The target is a response regulator receiver protein from Katanobacteria.

Target sequence: MTKKCILIIEDEPDILMLYKEFLAGAGFDVTTATNGEEGLTKIQEKKYDLILMDVMMPKVDGLGVLQTLKDAGKKIPTIVMLSNLSHDEAVKEALALGAKDYVIKSEVNPDQLLEKIKKYLD

Starting binder sequence: MNKEERKKRAFELMEILEELNEKLEKVLENDPDELSKVITPEEAKELIKASFEAIREEKDEELVKELYEYLWNFVVLMQMIRKAKKEKKEKQ

Predicted structure:
């Protein structure tokens, strides 16, 4: 039985630790990155079953990651945006760039997040 | 730590988080610069650490879910306030 591998790209240490501990406790193999540049490096090094990515990050932000992957011409991995940003333009842009979904952190609890991501892991 | 001590700690943490979350909602709504009046970065780190320790030690699944929900709300509110402060600063 093979654990599903999740990459979490989030610049806030406390949020990153919360998601890592929660998802690891739910049985996932969790890798972390603290900004878009680190996230892109890890995407190039390994294939993940799911990527959870915040929009607002230093260096390369979440939309910048999506744009970079699109410009590279490779198949976009399964990316779900997990962000506090609720602005309609950011949502539309992320989805247009190939994100599978956009989840507002303040609108879901941990169990709801698990329910939402499970459909992208099967 | 025995069952009663773990449960007491979990309830104490939830009470602290509940009170803080109410204050943080008002900070986010009114003035993000007032975050330091509610909690310092050091205090937040200690509260998060203590909450994770309680979650890992508690065996009552319903209590764990409840504590996780309070902690989740706290961490998300903190991030929202910090980002609102940064956005306000960048406009100046």
């Amino acid at each position: 039985m093979t654990k599903k591998c999740i990459l979490i790209i989030e610049d806030e240490p406390d949020i990153l630790m919360l998601y890592k501990e929660f998802l690891a406790g739910a049985g996932f193999d969790v890798t972390t990155a603290t900004n878009g540049e680190e996230g892109l490096t890890k995407i190039q090094e390994k294939k993940y079953d799911l990527i959870l990515m915040d929009v607002m990050m230093p260096k390369v932000d979440g939309l910048g990651v999506l744009q970079t992957l699109k410009d590279a011409g490779k198949k976009i991995p399964t990316i779900v945006m997990l962000s506090n940003l609720s602005h309609d333009e950011a949502v539309k842009e992320a989805l247009a760039l190939g994100a599978k979904d956009y989840v507002i952190k303040s609108e879901v609890n941990p169990d709801q997040l698990l329910e939402k991501i499970k459909k992208y892991l099967d | 730590m025995n069952k009663e001590e773990r449960k007491k700690r979990a309830f104490e943490l939830m009470e602290i988080l509940e009170e803080l979350n109410e204050k943080l909602e008002k900070v986010l709504e009114n003035d993000p610069d007032e975050l330091s009046k509610v909690i310092t970065p050091e205090e937040a780190k200690e509260l998060i650490k203590a909450s994770f320790e309680a979650i890992r030690e508690e065996k009552d699944e319903e209590l764990v879910k409840e504590l996780y929900e309070y902690l989740w709300n706290f961490v998300v509110l903190m991030q929202m306030i910090r980002k609102a402060k940064k956005e306000k600063k960048e406009k100046q």

All structures and binding effects described here are computed predictions, not experimental measurements.

## Position 56

What does R56M do to the starting binder, our working design? The change is predicted to be tolerated. R56, on the binder's third helix, forms a salt bridge with target E21, which methionine only grazes. Binder W72 also loses contact with target N109. The bridge appears dispensable, and the working design stays as it is.

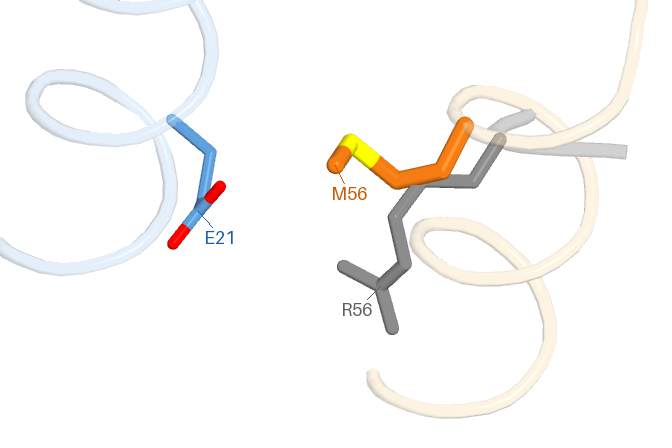
R56M beside target E21, with the old side chain in gray, the new one in orange and the target in blue. The close-ups each come from a single predicted structure, whose polar contacts are dashed; the discussion ignores those that don't recur across predictions.

## Position 75

How does V75A, on the binder's fourth helix, affect the fit? Predicted affinity is about the same. Valine rests against target D14, I15 and L18, whereas alanine just brushes I15 and L18. Valine's extra carbons seem to contribute little, but alanine offers no gain, so V75 stays.

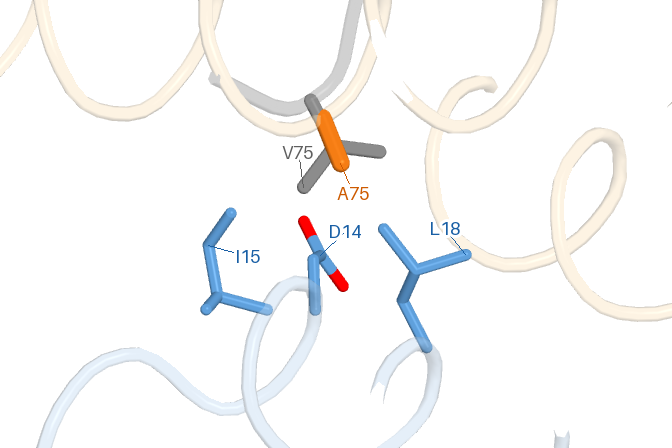
V75A with target D14, I15 and L18.

## Positions 72 and 79

What happens with W72T+Q79Y, both on the fourth helix? This variant is expected to be a weaker binder. W72 lies against target L18, Y19, N109, P110 and L113 and hydrogen-bonds to the backbone of K105 and V108. Binder Q79 hydrogen-bonds to target E10, N84 and K105 and touches E12 and I15. The variant cannot be placed reliably on the target, and either change could be responsible. Both are discarded.

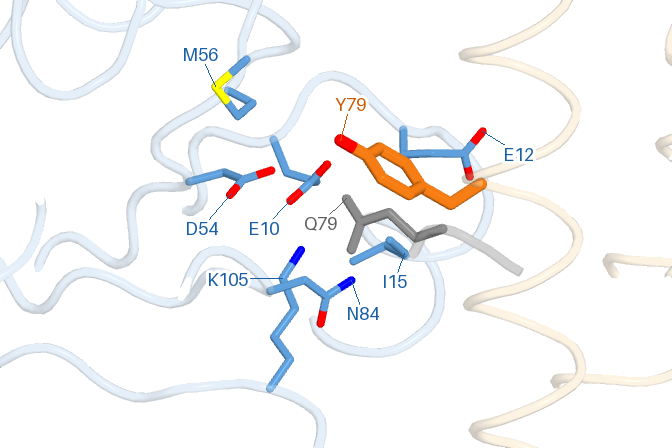
Q79Y with target E10, E12, I15, D54, M56, N84 and K105.

## Position 52

Does the hydroxyl added by F52Y matter? Predicted affinity hardly moves. From the third helix, either ring lies against target M17, L18 and E21, and tyrosine adds a hydrogen bond to the L18 backbone. That bond may only repay the cost of taking the hydroxyl out of water. F52 stays.

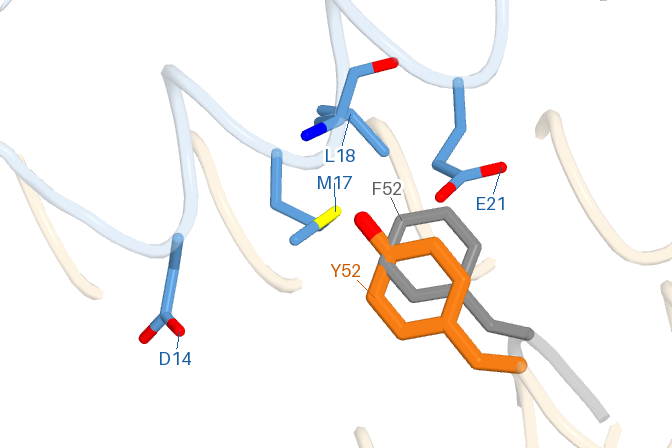
F52Y with target D14, M17, L18 and E21.

## Position 83

What follows from K83V, toward the far end of the fourth helix? It is predicted to be tolerated. Lysine forms a salt bridge with target D54, touches target M56 and hydrogen-bonds to its backbone. Valine makes no lasting contact, so the lysine's interactions seem to be worth little in this design. The change is not adopted.

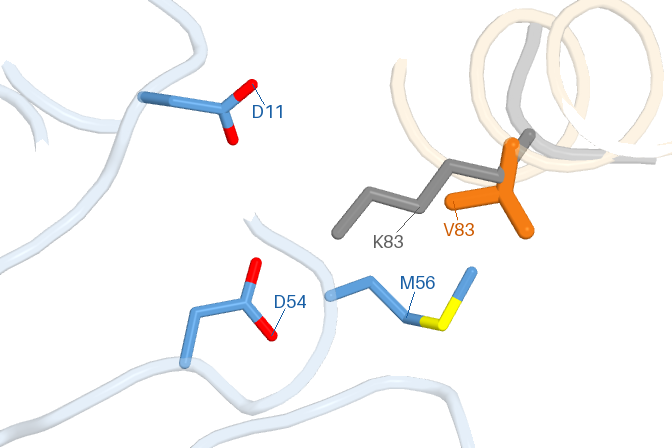
K83V with target D11, D54 and M56.

## The ring at 72

How does W72Y compare with the working design? Predicted affinity is essentially unchanged. Tyrosine keeps the contacts with target L18, Y19 and P110 and the hydrogen bond to the K105 backbone, but gives up N109, L113 and the bond to V108. Binder R82 also loses its salt bridge to target D14. A smaller aromatic ring apparently covers what matters here, though for now W72 stays.

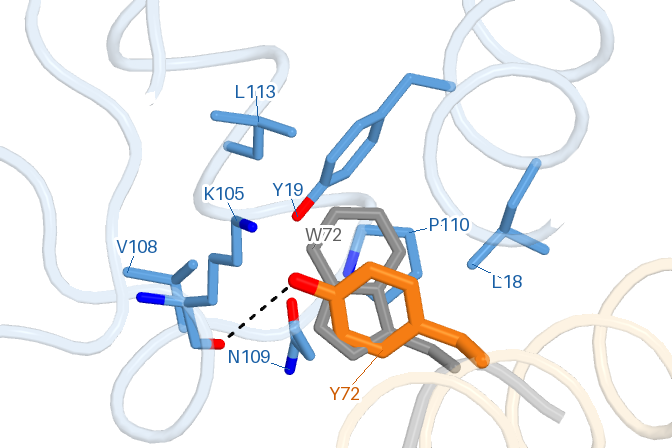
W72Y with target L18, Y19, K105, V108, N109, P110 and L113.

## Charge at 79

With target E10 and E12 nearby, what does Q79K do? It is expected to reduce affinity, and no dependable bound arrangement emerges. Glutamine's neutral amide can both donate and accept hydrogen bonds, which suits its mixed partners, target E10, N84 and K105. Lysine can only donate and would bring a positive charge near K105. That mismatch may outweigh any attraction to the acids, and Q79 is retained.

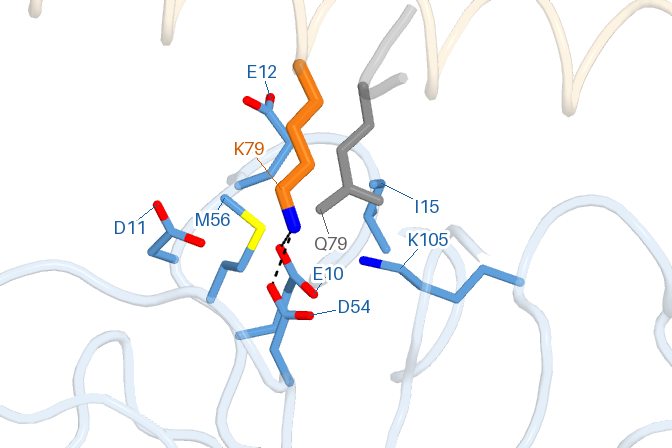
Q79K with target E10, D11, E12, I15, D54, M56 and K105.

## Positions 69 and 79

And what of E69I+Q79R? The pair is predicted to impair binding. Binder E69, on the fourth helix, only skims target N109, while Q79 has its network of hydrogen bonds. The variant's position on the target is uncertain, so its contacts cannot be read. The lysine result makes arginine the likelier cause, but E69I is not tested alone. Neither change is kept.

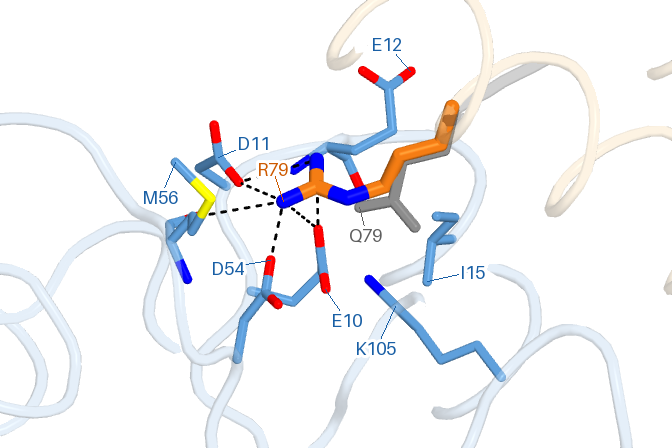
Q79R with target E10, D11, E12, I15, D54, M56 and K105.

## Positions 72 and 80

Where does W72K+M80Y take us? Predicted affinity is far lower. In the working design, W72 spreads across the patch around target L18, Y19 and P110, and M80, two turns along the helix, meets target N84 and S106. No trustworthy complex is obtained for the variant. A flexible, charged lysine is plausibly a poor substitute for a flat ring, although Y80 may share the blame. Both are dropped.

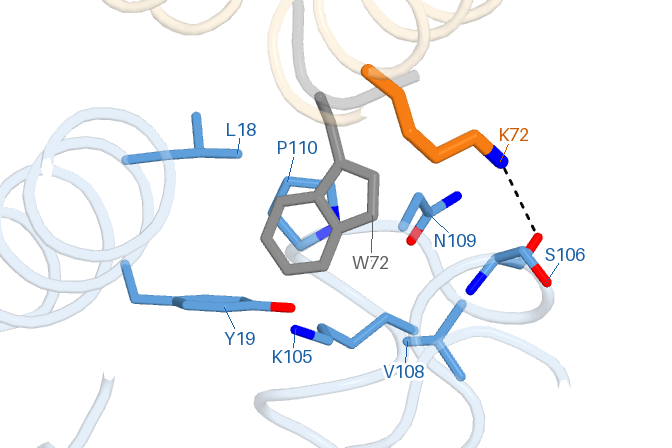
W72K with target L18, Y19, K105, S106, V108, N109 and P110.

## Positions 80 and 82

What is the effect of M80L+R82F on the fourth helix? Together they are predicted to be tolerated. L80 keeps target N84 but loses S106, and F82 has no regular partner where arginine bridged to target E12 and D14. Elsewhere, binder Y68 gains a hydrogen bond to the backbone of target E21, while binder Q79 loses target E12 and binder K83 its bridge to target D54. Again, salt bridges go at little apparent net cost. The working design is unchanged.

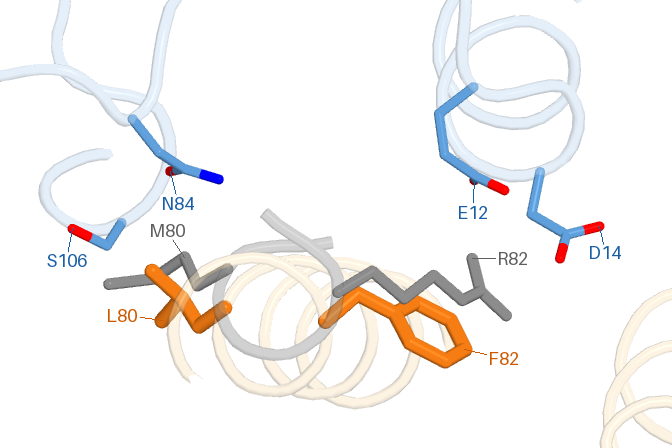
M80L+R82F with target E12, D14, N84 and S106.

## Position 14

Does M14I, on the binder's first helix, register? Predicted affinity stays about level. Neither side chain makes a sustained contact with the target, and exchanging hydrophobic residues away from the interface has little obvious reason to matter. M14 remains.

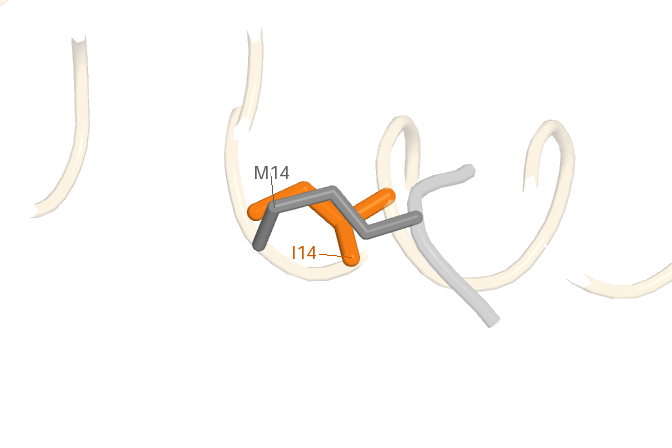
M14I, with no target residue close enough to be drawn.

## Position 82

What does R82M do by itself? It too is predicted to be tolerated. The salt bridges to target E12 and D14 disappear, and methionine finds no stable replacement. This agrees with the F82 variant, perhaps because water competes well for these charged groups. With nothing gained, R82 stays.

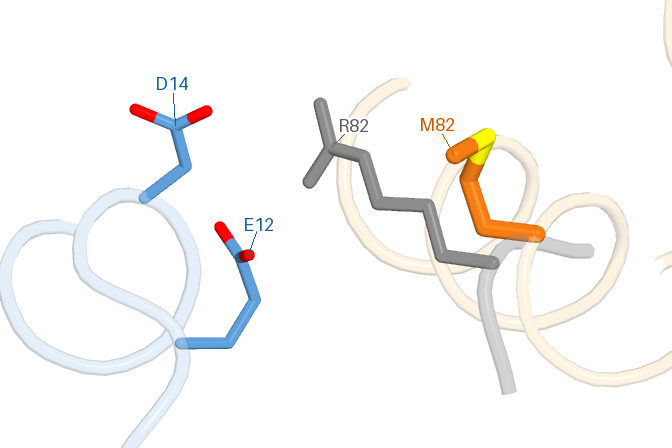
R82M with target E12 and D14.

## Shape at 72

How does W72I, a swap between hydrophobic residues, turn out? It is expected to give a weaker binder, one that cannot be positioned with confidence. Isoleucine has neither a flat face to lay against target L18, Y19 and P110 nor a side-chain donor for the nearby target backbone. Since tyrosine is tolerated, the site seems to need a ring with a polar group, beyond simple hydrophobicity. The change is rejected.

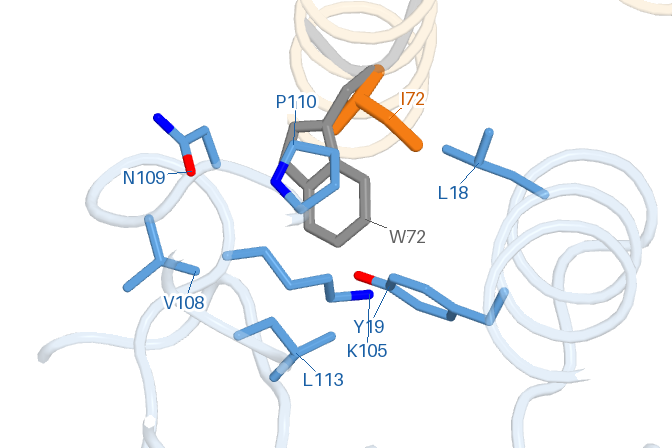
W72I, laid onto the earlier design's pose, with target L18, Y19, K105, V108, N109, P110 and L113.

## Size at 75

What about V75L? This variant is expected to be a much stronger binder. Leucine meets the same target residues as valine, D14, I15 and L18. Binder E69 gains contact with target N109, and binder R82 loses its bridge to target D14.

The contacts alone do not explain so large a gain. Leucine may fill space that alanine and valine both leave open, and it generally suits a helix better than valine does. V75L enters the working design.

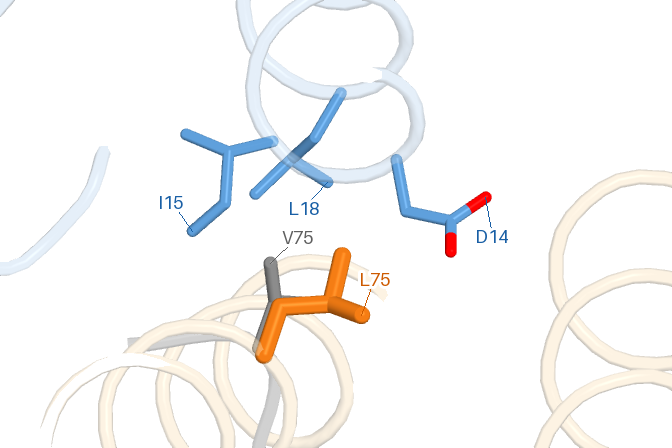
V75L with target D14, I15 and L18.

## Positions 80 and 83

With L75 in place, how does M80N+K83V fare? It is predicted to be damaging. N80 touches and hydrogen-bonds to target N84 but loses methionine's contact with S106. V83 touches target M56, without lysine's bond to that backbone or its bridge to D54. Binder L75 also slips off target I15. The earlier tolerance of K83V points toward M80N, but that was in a different background, so the cause remains open. Neither is carried forward.

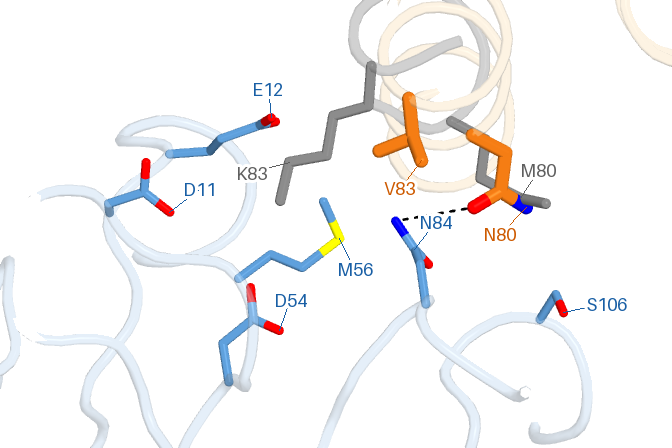
M80N+K83V with target D11, E12, D54, M56, N84 and S106.

## Position 71

Does L71M make a difference? Predicted affinity is much the same. Both side chains reach from the fourth helix to target L18, and their similar size and nonpolar character probably make them interchangeable here. L71 stays.

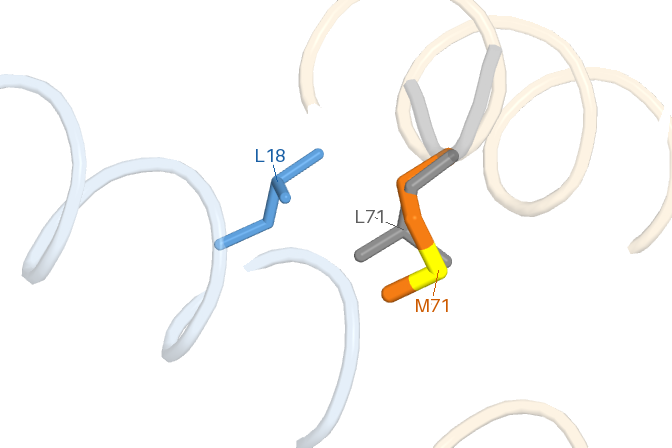
L71M with target L18.

## Position 72 beside L75

What does W72Y do now that leucine sits a turn away? This time it is expected to enhance affinity greatly. Tyrosine keeps target L18, Y19, N109 and P110, loses L113, and hydrogen-bonds to the backbone of K105, where tryptophan in this design uses V108. Binder E69 loses a contact with target P110.

These shifts do not clearly account for the gain. The only sequence difference from the earlier test is L75, so the smaller ring may let both side chains settle better around target L18. A change that is neutral in one background can matter in another. Y72 joins the working design.

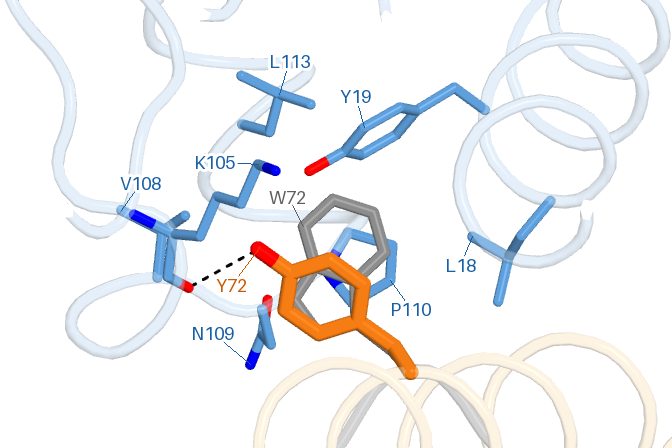
W72Y with target L18, Y19, K105, V108, N109, P110 and L113.

## Position 65

What comes of K65R, early in the fourth helix? Predicted affinity shows no real change. Lysine makes only glancing contact with target D111, whereas arginine forms a salt bridge with it. Adding a bridge at the edge of the interface seems to matter as little as removing one. K65 is kept.

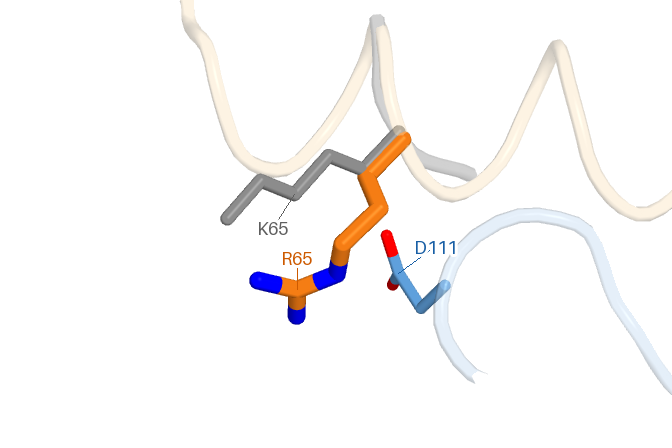
K65R with target D111.

## Positions 72 and 83

How does Y72H+K83R compare? The pair is predicted to improve binding. Histidine keeps a ring against target L18, Y19 and P110 and hydrogen-bonds to Y19, giving up N109 and the K105 backbone bond. K83 has no persistent contact in the working design, but arginine bridges to target D11 and D54, touches target M56 and hydrogen-bonds to its backbone. Its broad charged tip may suit this acidic spot despite the like charge of target K105 nearby. The credit cannot be divided between the two changes, and both are kept.

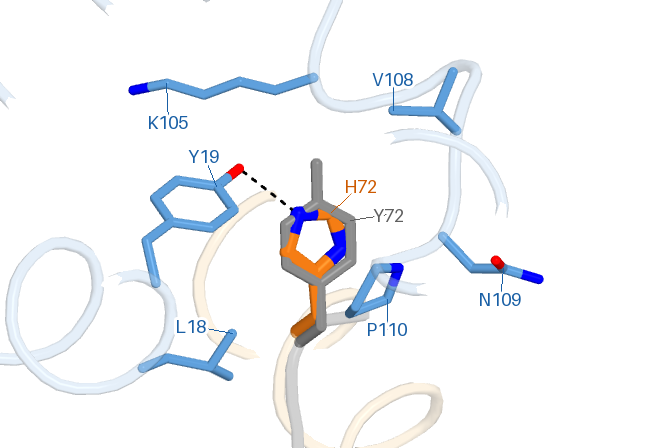
Y72H with target L18, Y19, K105, V108, N109 and P110.

## What this target wants

The best design differs from the start by W72H+V75L+K83R. Its interface is modelled with confidence, and its predicted affinity is far higher.

Final binder sequence: MNKEERKKRAFELMEILEELNEKLEKVLENDPDELSKVITPEEAKELIKASFEAIREEKDEELVKELYEYLHNFLVLMQMIRRAKKEKKEKQ

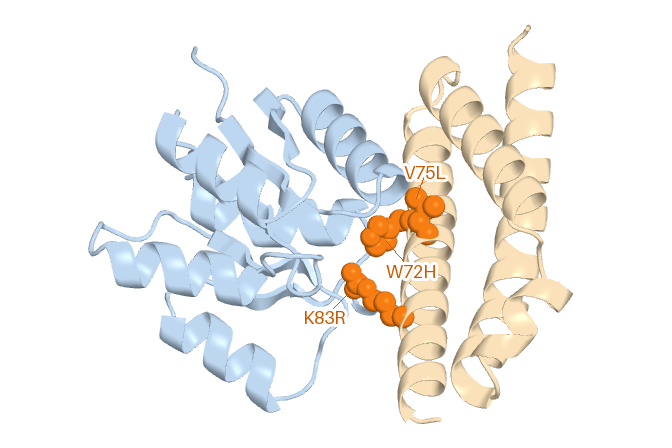
The final complex, with the target in pale blue, the binder in pale orange and side chains that differ from the start as orange spheres.

The predictions favor an interface carried by the binder's fourth helix, especially positions 72, 75 and 79. At 75 they favor leucine against target D14, I15 and L18. At 72 they favor a hydrogen-bonding aromatic ring against target L18, Y19 and P110: tyrosine over tryptophan once L75 is present, or histidine together with R83, which reaches target D11 and D54. At 79 they favor glutamine, whose neutral amide serves target E10, N84 and K105.

Around these, binder F52, Y68 and L71 surround target L18, with tyrosine also tolerated at 52 and methionine at 71. Binder M80 covers target N84 and S106, and leucine is accepted there in the one combination tried.

The predictions argue against nonaromatic residues at 72, lysine at 79 and the M80N+K83V pair. Arginine and tyrosine at 79 are also suspect, though tested only alongside other changes. Salt bridges from binder positions 56, 65 and 82 do little for predicted affinity, so the fit of the central side chains deserves attention first.